Client: The target is the Toll/interleukin-1 receptor domain-containing protein from a Verrucomicrobiota bacterium, possibly one domain of it. Its sequence: MKVYISHAWQDAALCSVLAKGLQGEGLQVWLPQYEIYPGDNWAEKVAQALNESAAMVLLLTPAALNSPNVQWELGFALGNIAYEHRVISVLVGSEEKVPLAGLPGVLRRLPFIRIAGAAEIEQAVQHICHSLAAAA
The binder is a nanobody of 119 residues, numbered sequentially along the chain. The starting design: EVQLQESGGGLVQAGGSLRLSCAASGRGFSTYDMGWFRQAPGKEREFVAEIKSVGGSTYYADSVKGRFTISRDNAKNTVYLQMNSLKPEDTAVYYCAAEGTESRPGIYWGQGTQVTVSS

Predicted structure:
């Protein structure tokens, strides 16, 4: 099972920790920062990867809230009926920094978990794995 | 579409400095958030620094904070990376990048410039 992680480019290190945790649970993980090379068409690569993935994990940090690429990826996923229930949100930071009320309403109805940071990454890994198993 | 060309890479001894430049051509340079990434042999490409188009706010990876400075000159369509106190672990190909907008998403990459820090 392949998952796509949507994240801001500032959060590449945190995303790697999450990806390694998910890989340890037997998931394949697609990350734009590792799979897109100079010269590639970004939108084509991302669209293909999302179409080939079973779910999108949305890594929501303060940086991600202001990321045009994260907004595009989310729009692509939510506009696809196959993905309507396959977006899993990981909110990173306090309510003040990453307010739930500031998110599109559809995300509040989908699976999510809030963590303080990298020290709690295993909680996010378990939540994601549980959410994927329940949808199967 | 923005096209990016890095320059200023080279060989330098540990403790030394280099200044990388990234010249942009195409439309809309002033609207892009600009960044630098690097990739060492056998390692993952990693974020180094970013400078926002609005307000000029800067962000740095922890490994380079206090040593590297990103800046931009919108009149010259150029972004810079001043690298001070270089260490052997800074050896990598450095890529300039532009982050697209919501209507034109993506990351637009340069070709890269080699930086080698000898001990």
């Amino acid at each position: 099972m392949k998952v796509y992680i949507s994240h801001a480019w500032q959060d590449a290190a945190l995303c790697s920790v999450l990806a390694k945790g998910l890989q340890g649970e037997g998931l394949q993980v697609w990350l734009p920062q590792y799979e897109i090379y100079p010269g590639d068409n970004w939108a084509e690569k991302v669209a293909q990867a999302l179409n080939e993935s079973a779910a999108m994990v949305l890594l929501l940090t303060p940086a991600a809230l202001n990321s045009p690429n994260v907004q595009w990826e989310l729009g692509f996923a939510l506009g696809n009926i196959a993905y309507e229930h396959r977006v899993i949100s990981v909110l990173v930071g306090s309510e003040e920094k990453v307010p739930l009320a500031g998110l599109p309403g559809v995300l509040r109805r989908l699976p999510f978990i809030r963590i303080a940071g990298a020290a709690e990454i295993e909680q996010a890994v378990q939540h994601i794995c549980h959410s994927l198993a329940a949808a199967a | 579409e923005v096209q990016l060309q890095e320059s200023g890479g080279g060989l330098v001894q540990a403790g030394g400095s280099l200044r990388l430049s990234c010249a942009a051509s195409g439309r809309g340079f002033s609207t892009y958030d600009m960044g630098w990434f690097r990739q060492a042999p056998g390692k993952e490409r990693e974020f180094v620094a970013e400078i926002k188009s609005v307000g000029g706010s800067t962000y740095y990876a922890d490994s380079v904070k206090g040593r590297f400075t990103i800046s931009r000159d919108n009149a010259k369509n150029t972004v810079y990376l001043q690298m001070n106190s270089l260490k052997p672990e800074d050896t990598a190909v450095y890529y300039c990048a532009a982050e697209g907008t919501e209507s034109r998403p993506g990351i637009y990459w340069g070709q890269g410039t080699q930086v080698t820090v000898s001990s």
Where does it sit on the target?

Consultant: It sits on a patch rich in tryptophan. Trp9 and Gln10 lie in one target loop, Trp42 and Ala43 in a helix, and Pro68, Asn69, Gln71 and Trp72 in another helical stretch. In the starting design, binder Phe37, Phe47, Glu50, Ala97, Glu99 and Ile107 all pack on target Trp9. Binder Pro105 lies against target Trp42 and Trp72, and binder Glu44 meets target Tyr34. Every structure and every binding effect discussed here is computed, read from the interfaces that a structure prediction model proposes; nothing is measured.

Client: Take a first candidate, Gly35Tyr/Glu50Ile/Pro105Phe/Gly106Tyr. What do the predictions say?

Consultant: It is predicted to be strongly harmful, so the starting design remains the running best. There, Glu50 hydrogen-bonds to target Trp9 and Gln10, Pro105 packs on Trp42 and Trp72, and the backbone of Gly106 hydrogen-bonds to Asn69. The variant has no reliably placed interface, so its new contacts can't be read. One inference is crowding, since three large aromatic rings arrive together, two of them replacing glycine.

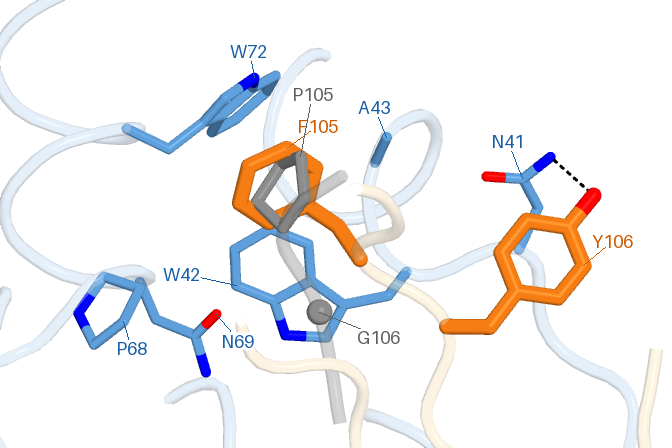
Pro105Phe and Gly106Tyr near target Asn41, Trp42, Ala43, Pro68, Asn69 and Trp72, with the old side chains in gray, the new ones in orange and the target in blue. Only one of the repeated predictions is pictured each time, with dashes for its possible hydrogen bonds; a bond that most other predictions lack is treated as absent in the text.

Client: And Met34Phe/Glu99Ala/Glu102Arg/Ile107Trp, made on the starting design?

Consultant: This one is predicted to be harmful, and the starting design stays. Before the change, Glu99 packs on target Trp9 and hydrogen-bonds to Ser67, while Ile107 packs on Trp9. Met34 and Glu102 only graze the target. Again the model settles on no dependable pose. Trp107 is much bulkier than isoleucine, which may be part of the trouble, but four substitutions changed at once and none can be singled out.

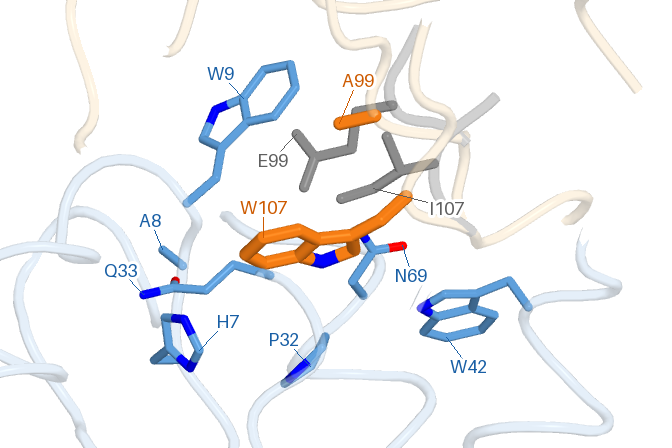
Ile107Trp and Glu99Ala near target His7, Ala8, Trp9, Pro32, Gln33, Trp42 and Asn69.

Client: What about two polar residues in CDR3, Gly106Asn/Ile107Gln?

Consultant: The pair is predicted to be helpful and becomes the running best. Asn106 keeps the backbone hydrogen bond to target Asn69 and adds packing on Trp42. Gln107 still packs on Trp9, and now also packs on and hydrogen-bonds to Trp42. Elsewhere, binder Lys52 gains a hydrogen bond to the backbone of target Asn66, and Glu99 turns to Asn69. A likely reason is that glutamine can lie against a tryptophan ring and hydrogen-bond as well, which isoleucine cannot.

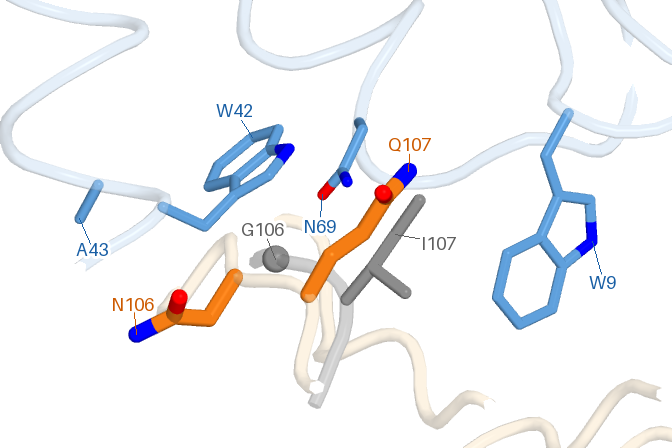
Ile107Gln and Gly106Asn near target Trp9, Trp42, Ala43 and Asn69.

Client: On that running best, how does Lys52Ile/Ala98Ile do?

Consultant: It is predicted to be strongly harmful, and neither substitution is kept. Lys52, in CDR2, had been hydrogen-bonding to the backbone of target Asn66, and Ala98 sat lightly near Trp9. No trustworthy pose emerges for the variant. Isoleucine has no side-chain group that could make the lysine's hydrogen bond, which may contribute, though the larger residue at 98 could matter just as much.

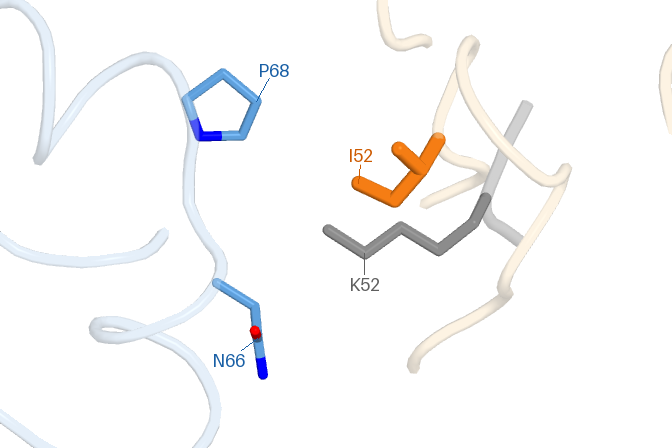
Lys52Ile near target Asn66 and Pro68.

Client: Now a broader candidate: Met34Phe/Glu99Ala/Ser103Phe/Arg104Pro.

Consultant: Together these are predicted to be helpful, and all four are carried forward. Ser103 and Arg104 had no lasting contact; Phe103 and Pro104 both pack on target Trp72. Ala99 still packs on Trp9 but gives up the glutamate's contacts with Asn69, and Phe34 only brushes Trp9, as methionine did. The Lys52 hydrogen bond to Asn66 disappears, so the gain doesn't depend on it. The inference is that nonpolar side chains at 103 and 104 suit the tryptophan surface better than serine and arginine, though the four were never separated.

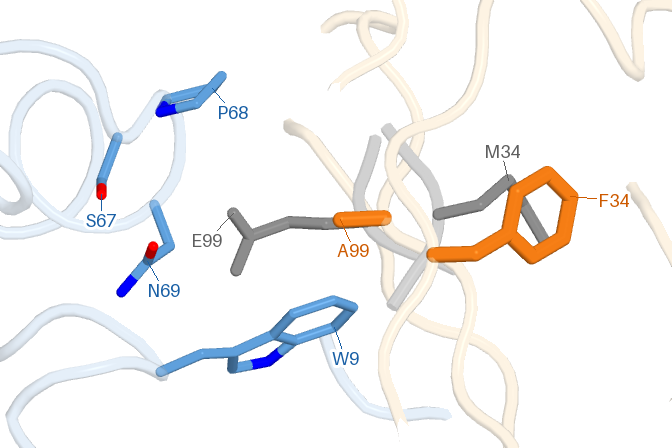
Glu99Ala and Met34Phe near target Trp9, Ser67, Pro68 and Asn69.

Client: Does Ser53Ala/Gly55Asn in CDR2 change anything?

Consultant: The pair is predicted to be harmless, with no real gain either, so the running best is unchanged. Neither position has a steady contact with the target before or after. That fits the flat result: these side chains appear to lie outside the working interface.

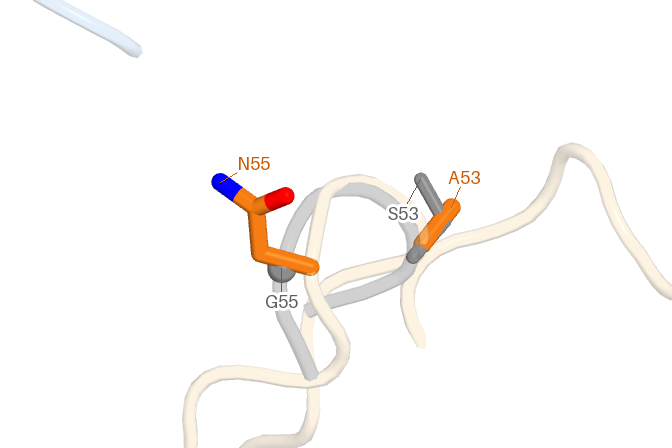
Ser53Ala and Gly55Asn in CDR2, with no target residue close enough to be drawn.

Client: Consider Phe34Met/Ala99Glu/Pro104Leu/Gln107Trp, which restores two of the original residues.

Consultant: That is predicted to be strongly harmful, and the running best holds. It replaces Ala99, which packs on target Trp9; Pro104, which packs on Trp72; and Gln107, which packs on and hydrogen-bonds to both Trp9 and Trp42. The resulting interface can't be placed with confidence. Tryptophan at 107 may simply be too large for the space glutamine fills, but the other three changes could share the blame.

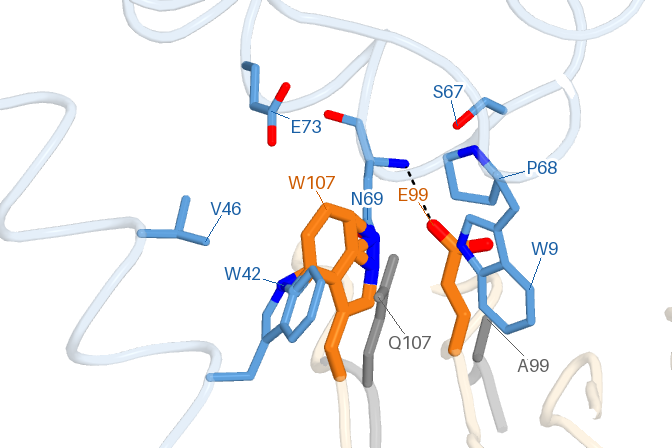
Gln107Trp and Ala99Glu near target Trp9, Trp42, Val46, Ser67, Pro68, Asn69 and Glu73.

Client: And a CDR3 candidate, Ala97Tyr/Pro105Asn/Gln107Tyr?

Consultant: Strongly harmful, by prediction, and none of it is adopted. In the running best, Ala97 packs on target Trp9, Pro105 packs on Pro68 and Trp72, and Gln107 bridges Trp9 and Trp42. With the three substitutions, no pose is dependable. Asparagine is more polar than proline and so probably a poorer match for the nonpolar surface facing 105. The two tyrosines remain equally plausible causes.

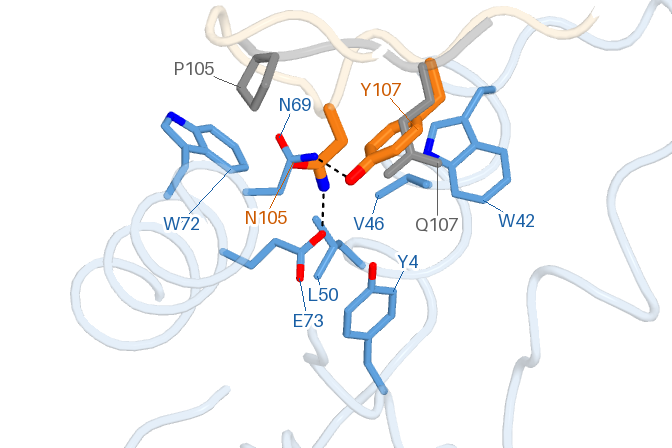
Pro105Asn and Gln107Tyr near target Tyr4, Trp42, Val46, Leu50, Asn69, Trp72 and Glu73.

Client: What of Gly28Thr/Val54Ile/Pro104Tyr/Asn106Gly?

Consultant: It is predicted to be harmful, and the running best stands. Here the contacts can be read. The Asn106 side chain had hydrogen-bonded to target Asn41 and to the backbone of Trp42 and Ala43; Gly106 merely skims Trp42 and Asn69. Tyr104 loses proline's packing on Trp72, and Phe103 leaves Trp72 too. New hydrogen bonds from binder Arg45 and Lys52 to the backbone of target Gln33 and Asn66 don't make up for this. Glycine has no side chain to replace asparagine's hydrogen bonds, a probable part of the loss. Positions 28 and 54 touch nothing steadily in either version.

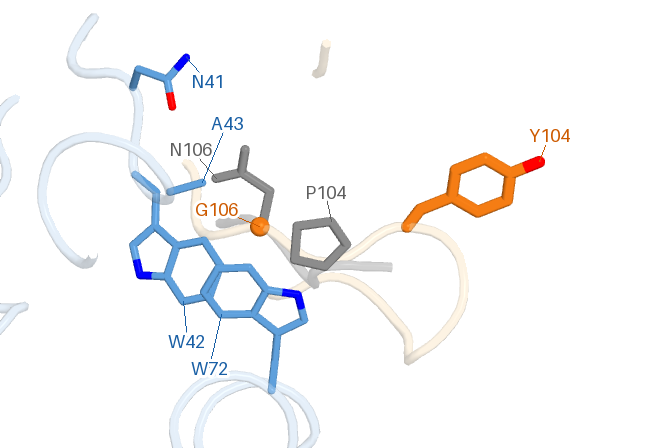
Asn106Gly and Pro104Tyr near target Asn41, Trp42, Ala43 and Trp72.

Client: Then Asp33Leu/Glu50Tyr/Tyr59His/Pro104Phe?

Consultant: The prediction is strongly harmful, and nothing carries over. Glu50 had packed on target Trp9 and hydrogen-bonded to Gln10, Tyr59 had packed on Gln10, and Pro104 on Trp72. The model finds no convincing arrangement for the new set. Tyr50 is bulkier than glutamate and lacks its charge, a possible factor among four.

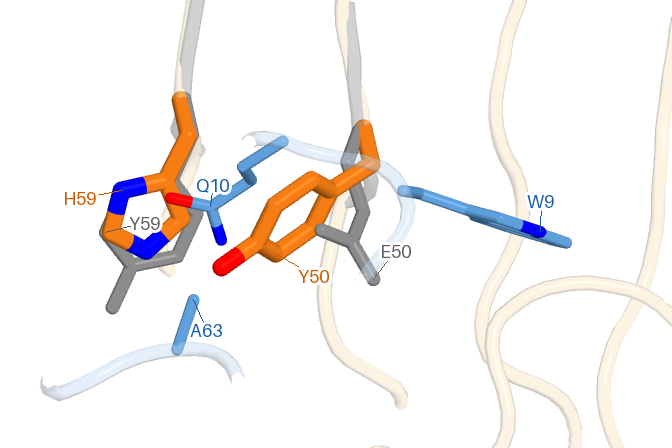
Glu50Tyr and Tyr59His, with the variant laid onto the earlier design's pose, near target Trp9, Gln10 and Ala63.

Client: Next, Thr31Asp/Val54Ser/Glu102Leu.

Consultant: This candidate is predicted to be helpful and becomes the running best, with all three substitutions retained. Oddly, none of the three positions has a steady target contact before or after. The visible shifts are in neighbors: binder Thr101 now packs on target Pro68, and Phe103 extends from Trp72 to Pro68 and Gln71, while Asn106 loses its hydrogen bond to Asn41. The contacts don't show how the substitutions bring this about.

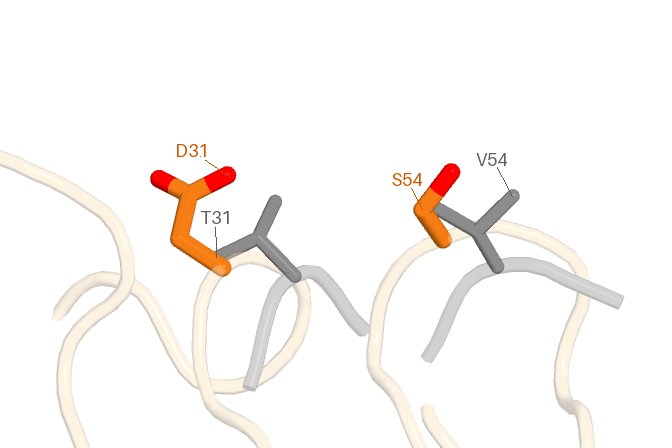
Thr31Asp and Val54Ser, with no target residue close enough to be drawn.

Client: On this new running best, try Tyr59Leu/Gly100Tyr/Pro104Phe.

Consultant: It is predicted to be strongly harmful and is dropped. Leu59 only grazes target Gln10, where tyrosine had packed. Phe104 stays on Trp72 but loses Ala43, and Phe103 loses Pro68. Binder Phe47 and Glu50 no longer pack on Trp9, although Glu50 gains a hydrogen bond to it. Leucine offers less surface than tyrosine, which may explain the weaker hold on Gln10, but not necessarily the whole drop.

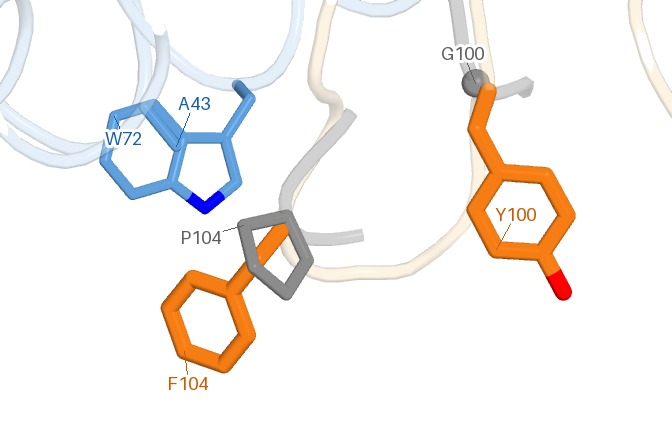
Pro104Phe and Gly100Tyr near target Ala43 and Trp72.

Client: Is Ser54Ile/Thr101Leu any different?

Consultant: This pair, too, is predicted to be strongly harmful, leaving the running best in place. Leu101 keeps packing on target Pro68 and even adds Trp72. Yet Phe103 loses Pro68 and Gln71, and the salt bridge between binder Glu44 and target Lys20 is gone. Perhaps the larger leucine takes up room that Phe103 needs. Position 54 touches nothing in either version, so its share is unclear.

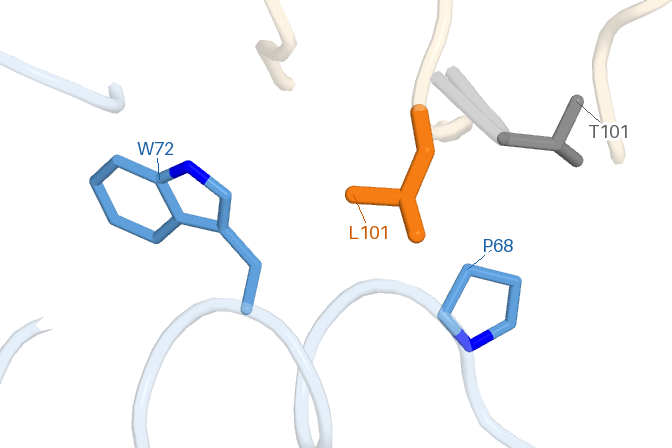
Thr101Leu near target Pro68 and Trp72.

Client: How about Phe34Tyr/Gly35Ala/Ala98Arg/Phe103His?

Consultant: Strongly harmful again, according to the predictions, so all four are left out. Phe103 had packed on target Pro68, Gln71 and Trp72, while 34, 35 and 98 lay lightly beside Trp9. The variant yields no interface worth reading. Histidine is smaller and more polar than phenylalanine, a plausible handicap on that surface, though Arg98 also brings bulk and charge close to Trp9.

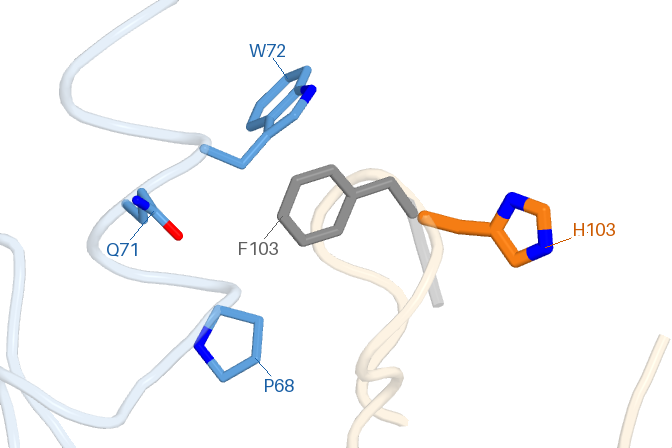
Phe103His near target Pro68, Gln71 and Trp72.

Client: And Asp33Leu/Phe34Tyr/Gly35Arg/Pro104Ala?

Consultant: Predicted to be strongly harmful; the running best is untouched. Residues 33 to 35 only skirt target Trp9, whereas Pro104 packs on Ala43 and Trp72. The new pose is too uncertain to interpret. Arg35 puts a long, charged side chain where glycine had none, which could disturb the fit near Trp9. The effect of Ala104 can't be separated from it.

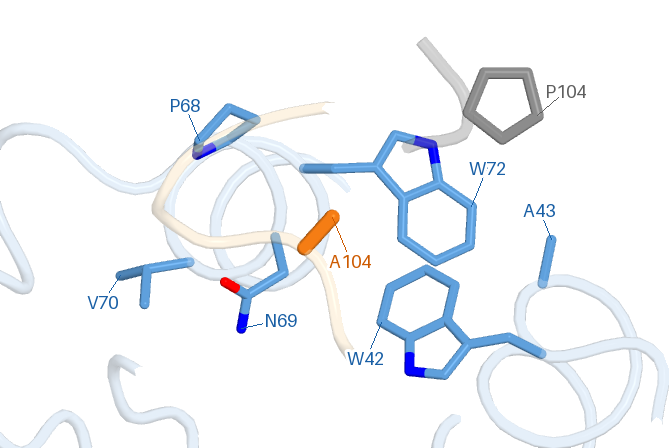
Pro104Ala, with the variant laid onto the earlier design's pose, near target Trp42, Ala43, Pro68, Asn69, Val70 and Trp72.

Client: Lys52Pro/Tyr59Asp/Asn106Phe spans CDR2 and CDR3. What is its effect?

Consultant: It is predicted to be strongly harmful and isn't taken up. Lys52 and Asn106 had used their side chains to hydrogen-bond to the backbone of target Asn66 and Ala43, and Tyr59 had packed on Gln10. No firm pose replaces that. Neither proline nor phenylalanine has a side chain able to hydrogen-bond, so both links would probably be lost.

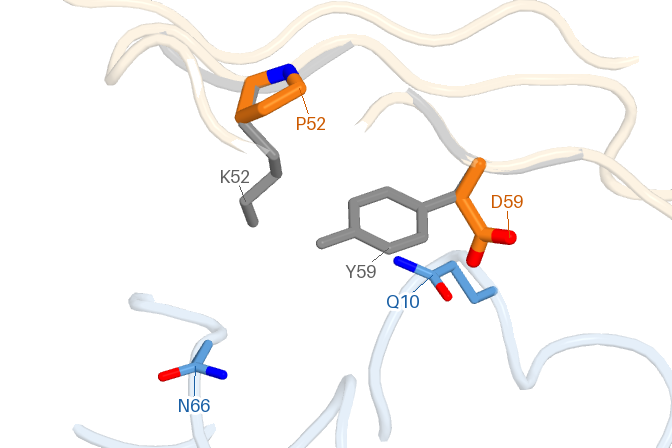
Tyr59Asp and Lys52Pro, with the variant laid onto the earlier design's pose, near target Gln10 and Asn66.

Client: Now Tyr59His/Pro105Met.

Consultant: The outcome is predicted to be strongly harmful, and the running best remains. His59 loses target Gln10. Met105 gains a backbone-to-backbone hydrogen bond with Ala43 and packs on Ala43, Val46, Ala47 and Trp72, but gives up proline's packing on Trp42, Pro68 and Asn69. Thr101 and Phe103 both come away from Pro68. Methionine is longer and more flexible than proline, so it may settle differently and shift the loop's contacts.

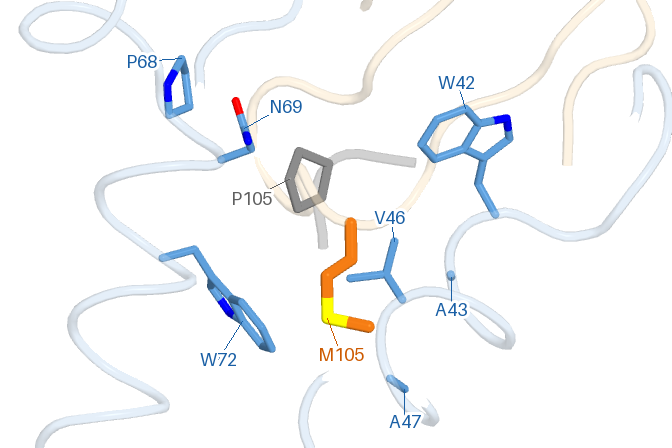
Pro105Met near target Trp42, Ala43, Val46, Ala47, Pro68, Asn69 and Trp72.

Client: And Gly35Arg/Phe103Tyr/Pro104Ser/Gln107Ala?

Consultant: That is predicted to be strongly harmful, and no substitution is kept. It alters Phe103 and Pro104, which cover target Trp72 and its neighbors, and Gln107, which hydrogen-bonds to Trp9 and packs on Trp9 and Trp42. The model offers no credible pose. Alanine is too short to reproduce glutamine's hydrogen bond, one likely cost among several.

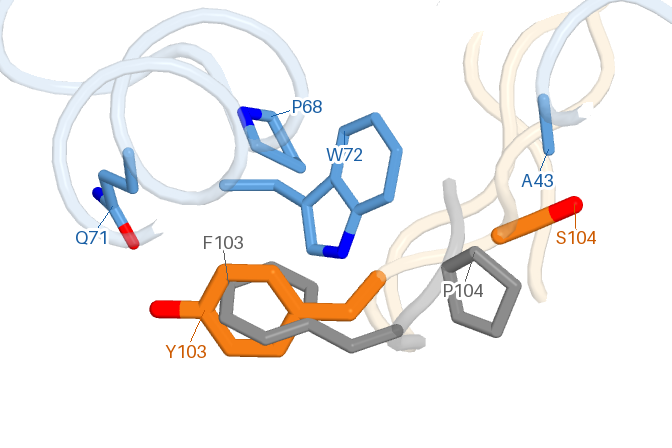
Phe103Tyr and Pro104Ser, with the variant laid onto the earlier design's pose, near target Ala43, Pro68, Gln71 and Trp72.

Client: Which design is best overall, then?

Consultant: The one reached with Thr31Asp/Val54Ser/Glu102Leu, which also carries Met34Phe, Glu99Ala, Ser103Phe, Arg104Pro, Gly106Asn and Ile107Gln. Against the starting design it is predicted to be strongly helpful, with a confidently modelled interface. Its sequence: EVQLQESGGGLVQAGGSLRLSCAASGRGFSDYDFGWFRQAPGKEREFVAEIKSSGGSTYYADSVKGRFTISRDNAKNTVYLQMNSLKPEDTAVYYCAAAGTLFPPNQYWGQGTQVTVSS

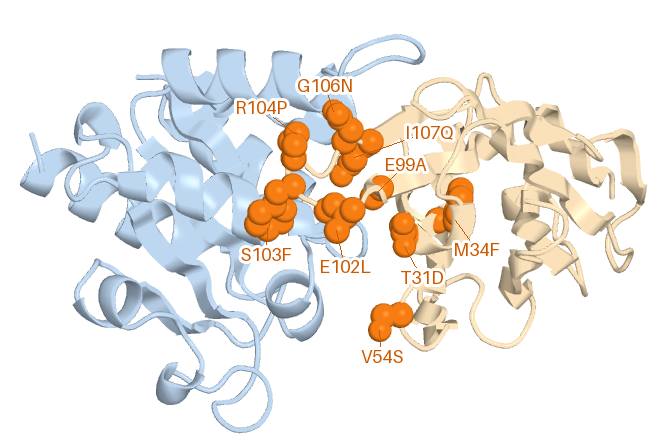
The whole final complex, with the target in pale blue, the binder in pale orange and the side chains that differ from the start as orange spheres.

Client: So what does this target want from a binder?

Consultant: The predictions favor a CDR3 that covers the target's tryptophans with compact nonpolar residues and a few well-placed polar ones. Phe103, Pro104 and Pro105 lie over Trp72 and its surroundings. Every replacement tried for them sits in a harmful candidate, whether larger, smaller or more polar, though always alongside other changes. Gln107 serves Trp9 and Trp42 by packing and hydrogen bonding; tryptophan, tyrosine and alanine there all accompany losses. Asn106 is favored over glycine, tyrosine and phenylalanine, again in combinations.

Around Trp9 and Gln10, the predictions favor keeping Glu50 and Tyr59, along with small residues at 35, 97 and 98. Lys52 is best left alone too, though its hydrogen bond isn't always present in good designs. Thr101 seems to need to stay small beside Phe103. Positions 53 and 55 look tolerant. The benefit of Asp31, Ser54 and Leu102 is predicted only for the three together, and the contacts leave it unexplained. Above all, avoid putting bulk or charge close to Trp9, or trading away the snug cover over Trp72.